Reading a nanobody interface with TsaE

The target is TsaE, a bacterial protein that helps make the tRNA modification threonylcarbamoyladenosine. The site is a patch of strands and loops, with a little helix, that mixes hydrophobic and charged side chains. The binder is a 118-residue nanobody.

Target sequence: MSRLGCHRNSSRALQGIGGGPPRPSSAELIYQDPLKITEHRIISHSPEETARLGAILGKYLSNGSVIALTGELGSGKTCLTQGIARGLQVPEDLCITSPTYTLVNEYPGRLRLFHVDLYRIEDVAELDEIGLDEIMGSDDVTVIEWAEKIMEALPKECLCISISIVDDHTRDFLLTGCGQTAVDLIEKCLHEFGL

Starting nanobody: QVQLVESGGGLVQAGGSLRLSCAASGSISSFLLMGWYRQAPGKERELVAAIVISINPKYYADSVKGRFTISRDNAKNTVYLQMNSLKPEDTAVYYCAARYNGEEGFYWGQGTQVTVSS

Structure prediction before any mutation:
Amino acid sequence: MSRLGCHRNSSRALQGIGGGPPRPSSAELIYQDPLKITEHRIISHSPEETARLGAILGKYLSNGSVIALTGELGSGKTCLTQGIARGLQVPEDLCITSPTYTLVNEYPGRLRLFHVDLYRIEDVAELDEIGLDEIMGSDDVTVIEWAEKIMEALPKECLCISISIVDDHTRDFLLTGCGQTAVDLIEKCLHEFGL
Amino acid sequence: QVQLVESGGGLVQAGGSLRLSCAASGSISSFLLMGWYRQAPGKERELVAAIVISINPKYYADSVKGRFTISRDNAKNTVYLQMNSLKPEDTAVYYCAARYNGEEGFYWGQGTQVTVSS
Repeated sequence: MSRLGCHRNSSRALQGIGGGPPRPSSAELIYQDPLKITEHRIISHSPEETARLGAILGKYLSNGSVIALTGELGSGKTCLTQGIARGLQVPEDLCITSPTYTLVNEYPGRLRLFHVDLYRIEDVAELDEIGLDEIMGSDDVTVIEWAEKIMEALPKECLCISISIVDDHTRDFLLTGCGQTAVDLIEKCLHEFGL
Repeated sequence: QVQLVESGGGLVQAGGSLRLSCAASGSISSFLLMGWYRQAPGKERELVAAIVISINPKYYADSVKGRFTISRDNAKNTVYLQMNSLKPEDTAVYYCAARYNGEEGFYWGQGTQVTVSS
């Protein structure tokens, strides 16, 4: 019978190798992990694939979702955000650009999109001035570029995406879903993207 | 099989500080989540603090926010819990816990006793 919860991608298999069960039933009842967190890696081989990943994410986003983007300059944060906007059905005639100076741009769509760019933020008081807590606590979708600057302030439920440059065309996306909604979002995204 | 070994527990007066360490027998970079749970006599084991290893988000129980800090040192395969402003209510056995991506259960350390006297 296959077990729920893969080994470390199954290879170290647990295993049950004569040690007896490492996680008895009582441990599951008393010590169940209250944190619903999962993590998956997706490789994009082009800006078009990055935009497609964003579009799939935007298609399945629900009210109140917060997406925290991290990664160096030129890693693809804005490209991914443009894809997310497409999946949220933001009208095509609206230009999606990183709000480096305005800090927050707002777009209509299937769900309203707040696009936040923290690149220039140097002082926590600036976050209060733009009302970031209220934005993240709303029923809208919030996408935050340069979220490294506020990791401690992110809501407990969010999707974090760390973007690394592999080469000129290739990007490595590490998706970490915190909370059941974000976990479910990742599963839907993997299913549709991983063709 | 990974082993987790806690250290740093002990007796301390209220208002004091302790630093707990959890050394893993292998690389902690392979875990999704590492953290600290505690269990006082007669109570259920509860989450104290956790860190997502790959991207460093940290989670704290409301009762310890602002007083406790979780951190890690990948080179030493070690996770720390800095406990400041300790209260008698923090008295418990503290357990290090780790979970791989895709697994439902935790690997647990043996626990270390923290006793805060009034």

Residues are numbered sequentially along each chain, not by an antibody scheme. Every structure here, and every mutation's effect, is inferred by computation rather than measured.

Suppose someone claims that changing the binder's leucine 33 to valine, in CDR1, improves binding. Do you agree? The prediction disagrees: it is about equal. Leucine rests on the target's Leu35, while valine, in a shifted pose, rests on its Ile37. One hydrophobic contact seems to replace another, and we keep the starting design.

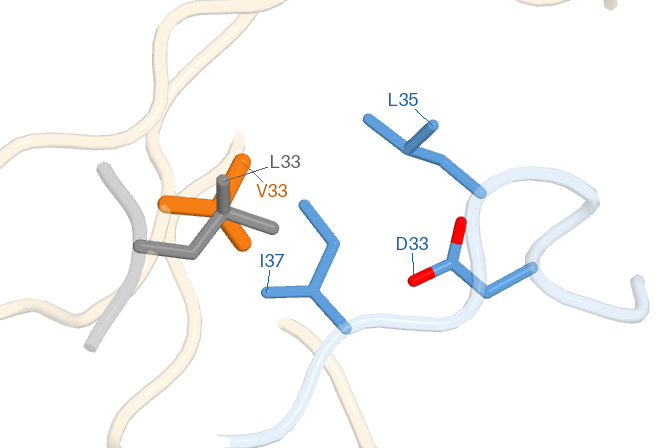
Leucine 33 to valine near the target's Asp33, Leu35 and Ile37, with the old side chain gray, the new one orange and target residues blue. Dashes in these pictures mark polar contacts in a single prediction; the text goes by what most predictions agree on, which may be fewer bonds.

Should leucine 32 to aspartate, next door, be avoided? Yes, predicted binding drops steeply. Leucine lies against the target's Ile37 and Glu39, but the variant has no reliable pose, so its contacts cannot be read. A negative charge probably suits neither a greasy neighbor nor an acidic one.

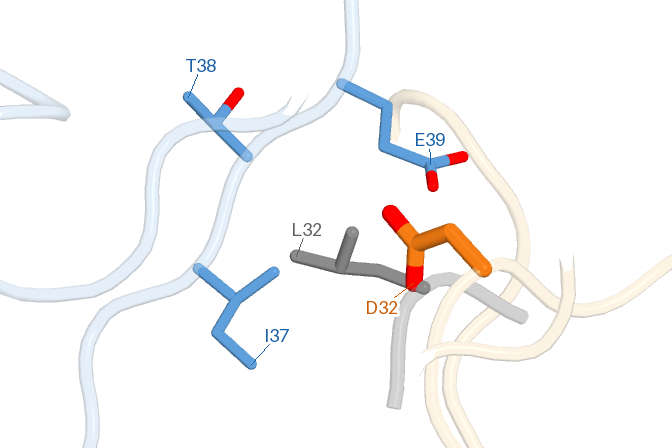
Leucine 32 to aspartate, with the target's Ile37, Thr38 and Glu39.

Would glutamate 103 to tyrosine, in CDR3, help or hurt? Neither, really, in the model. Glutamate only grazes the target's Arg12, and tyrosine settles against its Pro21 as the pose moves. This peripheral contact appears to add little, and glutamate stays.

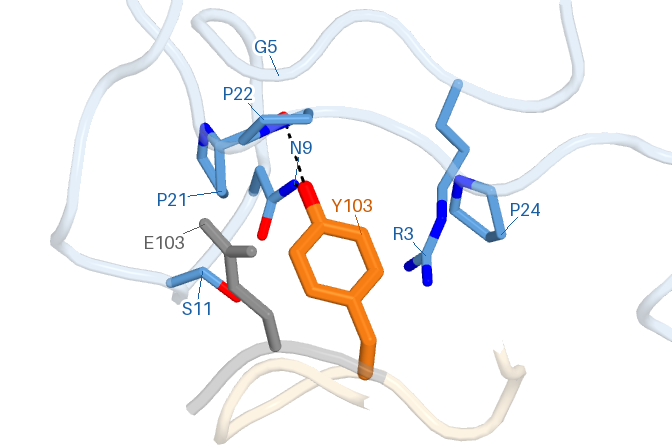
Glutamate 103 to tyrosine, with target residues including Pro21, Pro22 and Pro24.

What happens if we change phenylalanine 106 to tyrosine, also in CDR3? Predicted binding improves. Phenylalanine simply leans on the target's Asp33. Tyrosine keeps that contact, adds a hydrogen bond to Asp33 and, in an adjusted pose, meets the target's Ile30 and bonds backbone to backbone with its Glu28. The added hydroxyl is a natural partner for a carboxylate. This becomes the best design so far.

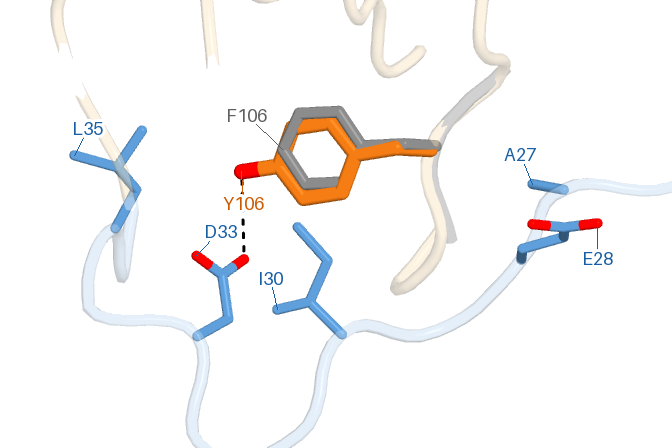
Phenylalanine 106 to tyrosine near the target's Glu28, Ile30 and Asp33, with the old binder overlaid on the new pose.

Would you agree that tyrosine 106 to proline makes a better binder? The model says it binds worse. Tyrosine's contacts vanish, and proline merely brushes the target's Pro24. The binder shifts, and its Leu33 and Val52 leave the target's Ile37. Proline has neither a hydroxyl nor a backbone NH to donate a hydrogen bond, which may contribute.

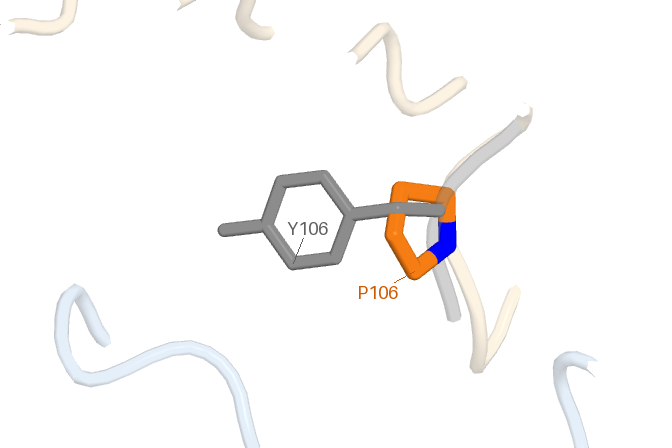
Tyrosine 106 to proline, with the old binder overlaid on the new pose and no target residue close enough to draw.

Should we avoid tyrosine 59 to glutamine, in CDR2? No, it boosts predicted binding. Tyrosine lies against the target's Leu35, Ile37 and Lys156. Glutamine gives up Ile37 but adds a hydrogen bond to the Lys156 backbone. As the pose shifts, the binder's Tyr60 also bonds to Lys156, while its Ala50 and Val52 reach the target's Leu35 and Thr176, respectively. A slimmer, polar side chain may let CDR2 settle closer. We carry it forward.

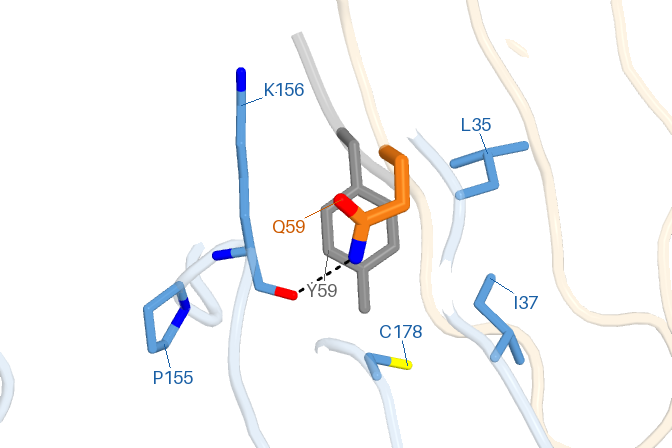
Tyrosine 59 to glutamine, with target residues including Leu35, Ile37 and Lys156.

Does proline 57 to lysine, in the same loop, help or hurt? It is predicted to help. Proline touches only the target's Cys160. Lysine stretches along the target's Met151, Leu154, Cys158 and Cys178 and hydrogen-bonds to the backbone of Pro155 and Lys156. Its long carbon chain seems to suit the hydrophobic surface, and its amine the carbonyls beyond.

The pose moves again: the binder's Arg99 gains a bond to the target's Leu35 backbone, while some CDR2 contacts go, including the new hydrogen bond from Gln59. The best design so far now carries Lys57, Gln59 and Tyr106.

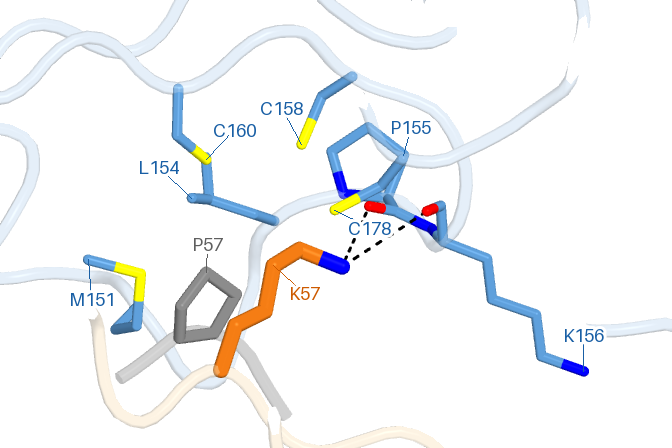
Proline 57 to lysine, with target residues including Met151, Leu154, Pro155, Lys156, Cys158 and Cys178.

What follows if we take arginine 99 to tryptophan, in CDR3? Modelled binding gets much weaker. Arginine forms a salt bridge with the target's Asp33 and hydrogen bonds to the backbone of its Leu35 and Ile37. Tryptophan only presses against Asp33, and the displaced binder loses packing on the target's Ile30, Leu35 and Ile37. A bulky, neutral ring apparently cannot replace the charge.

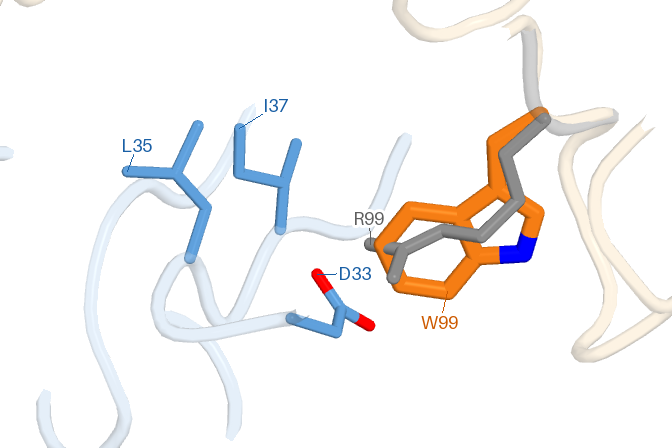
Arginine 99 to tryptophan near the target's Asp33, Leu35 and Ile37, with the old binder overlaid on the new pose.

Someone proposes that arginine 99 to lysine beats the best design so far. Agree or disagree? Disagree, as predicted binding is about equal. Lysine keeps the salt bridge to the target's Asp33, though the backbone bonds and some contacts elsewhere go as the pose shifts. Set beside tryptophan, this suggests that the positive charge matters most. Arginine stays.

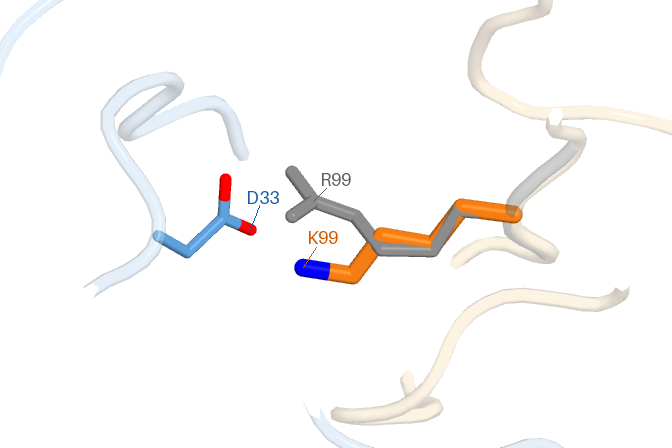
Arginine 99 to lysine near the target's Asp33, with the old binder overlaid on the new pose.

Is returning tyrosine 106 to phenylalanine something to avoid? Yes, computed binding falls. The ring still lies on the target's Asp33, but the hydrogen bond to it is gone, as are the contacts with Glu28 and Ile30. Further away, the binder's Lys57 loses its bond to the target's Lys156. Since only the hydroxyl is removed, it probably helps hold the whole pose.

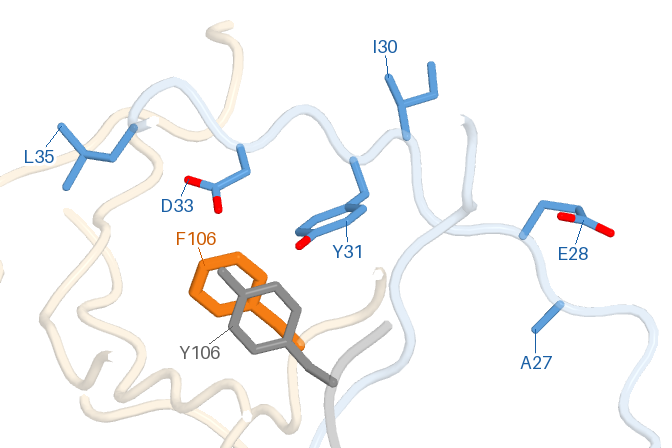
Tyrosine 106 to phenylalanine, with target residues including Glu28, Ile30 and Asp33.

Would tyrosine 106 to arginine help or hurt? It hurts, by prediction. Arginine makes a salt bridge with the target's Asp33 but misses its Glu28 and Ile30, and the binder's framework residues Tyr37 and Leu47 lose contacts as the pose shifts. Pairing with the acid does not seem to be enough here.

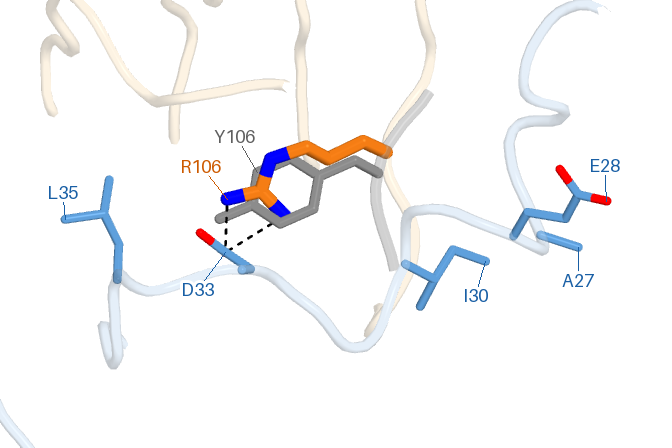
Tyrosine 106 to arginine, with target residues including Glu28, Ile30 and Asp33.

And what happens with tyrosine 106 to isoleucine? Binding is expected to weaken. Of tyrosine's contacts, only packing against the target's Asp33 survives, and the binder's Ala50 and Gln59 slip off the target's Leu35. A shorter, purely hydrophobic side chain offers the carboxylate no hydrogen bond, which may explain the loss.

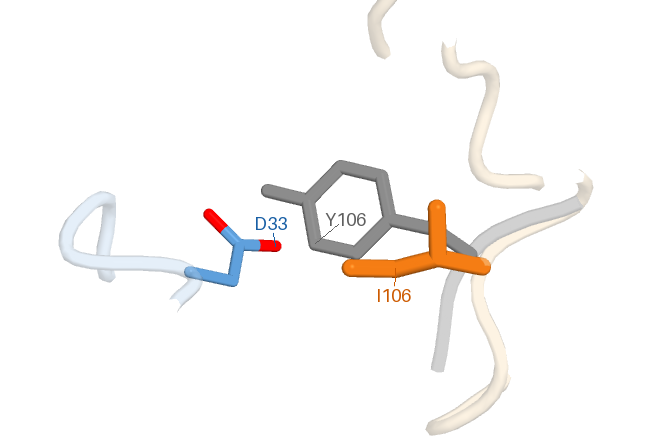
Tyrosine 106 to isoleucine near the target's Asp33, with the old binder overlaid on the new pose.

Do you accept that tyrosine 107 to leucine, one step along CDR3, is an improvement? The model finds it about equal. Tyrosine covers the target's Ser26 and Ala27, whereas leucine, in a shifted pose, just skims its Gly19. Those contacts appear dispensable, though we keep tyrosine.

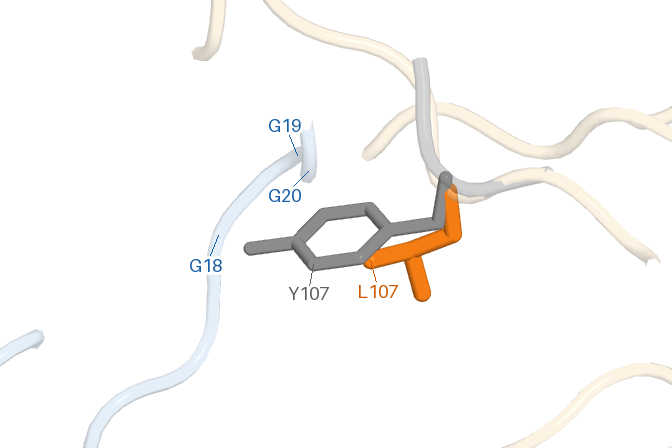
Tyrosine 107 to leucine near the target's Gly18, Gly19 and Gly20, with the old binder overlaid on the new pose.

Should leucine 32 to aspartate be avoided in the present design? Yes, predicted binding again falls sharply. Aspartate loses leucine's hold on the target's Ile37 and scarcely reaches its Glu39. The pose moves, the binder's Tyr37 lets go of the target's Ile30 and Asp33, and Arg99 loses its bond to the target's Leu35. Lost packing and charge repulsion could both contribute.

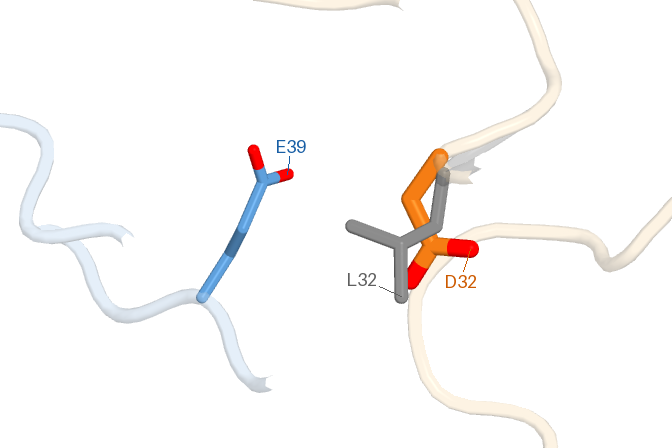
Leucine 32 to aspartate near the target's Glu39, with the old binder overlaid on the new pose.

Will tyrosine 106 to valine help or hurt? The prediction is that it hurts. Valine hardly reaches the target's Asp33 and makes none of tyrosine's other contacts, while the shifted binder loses packing on the target's Ile30 and Leu35. Like isoleucine, it probably lacks both the reach and the polar tip.

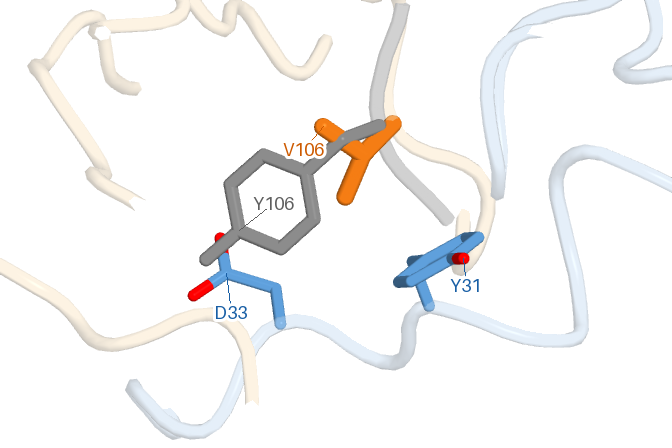
Tyrosine 106 to valine near the target's Tyr31 and Asp33, with the old binder overlaid on the new pose.

What if we go from leucine 32 to glycine? Computed binding gets far weaker. Leucine's packing on the target's Ile37 and Glu39 disappears, and glycine makes no lasting contact. In the altered pose, the binder's Arg99 and Asn101 each lose a bond to the target's backbone, although Asn101 gains another to Glu39. Glycine carries no charge, so the missing hydrophobic side chain may be reason enough for both losses at this position.

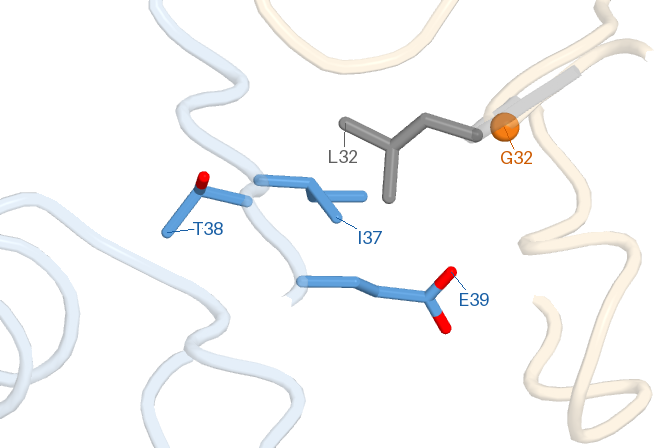
Leucine 32 to glycine, with the target's Ile37, Thr38 and Glu39.

Say we claim that leucine 33 to glycine gives a better binder. Do you agree? The model disagrees, putting it far behind. Leucine now spans the target's Leu35 and Ile37, and glycine only grazes Ile37. The pose shifts, also costing the salt bridge from the binder's Lys58 to the target's Glu152. Since valine was tolerated earlier, the position seems to need some hydrophobic bulk, though not necessarily leucine.

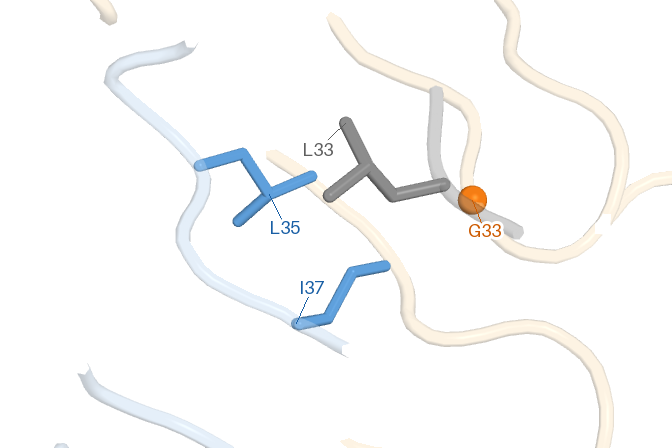
Leucine 33 to glycine, with the target's Leu35 and Ile37.

Should tyrosine 107 to phenylalanine be avoided? Not necessarily, since it is predicted to be neutral. Both rings lie on the target's Ser26 and Ala27, so this hydroxyl appears to contribute little. Tyrosine stays.

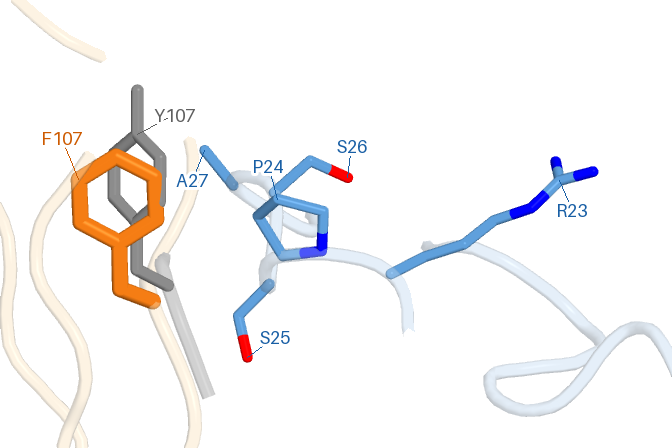
Tyrosine 107 to phenylalanine, with target residues including Ser26 and Ala27.

The best design overall combines phenylalanine 106 to tyrosine, tyrosine 59 to glutamine and proline 57 to lysine. It is predicted to bind far better than the start, with a confidently modelled interface.

Final nanobody: QVQLVESGGGLVQAGGSLRLSCAASGSISSFLLMGWYRQAPGKERELVAAIVISINKKQYADSVKGRFTISRDNAKNTVYLQMNSLKPEDTAVYYCAARYNGEEGYYWGQGTQVTVSS

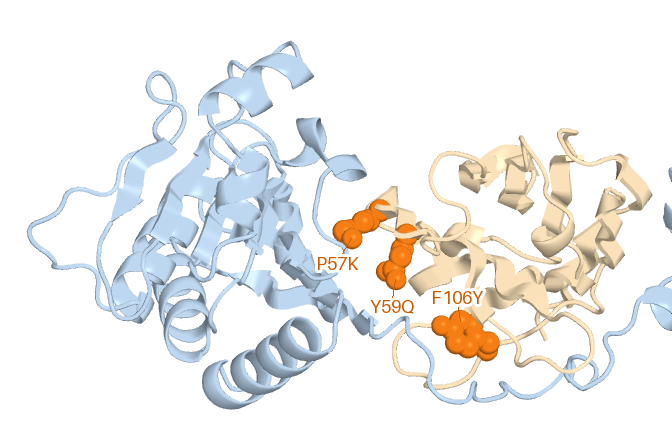
The final complex, with the target pale blue, the binder pale orange and the side chains that differ from the start as orange spheres.

So what does this target want from a binder? The predictions favor hydrophobic side chains at binder positions 32 and 33, covering the target's Leu35 and Ile37. Facing the target's Asp33, they favor a positive charge at 99, either arginine or lysine, and tyrosine at 106, whose ring and hydroxyl no tested substitute matches. In CDR2 they favor glutamine at 59 and lysine at 57, which runs along a hydrophobic surface to the backbone of the target's Pro155 and Lys156. Positions 103 and 107 tolerate the changes tried. The predictions argue against aspartate at 32, glycine at 32 or 33, tryptophan at 99, and giving up the tyrosine at 106.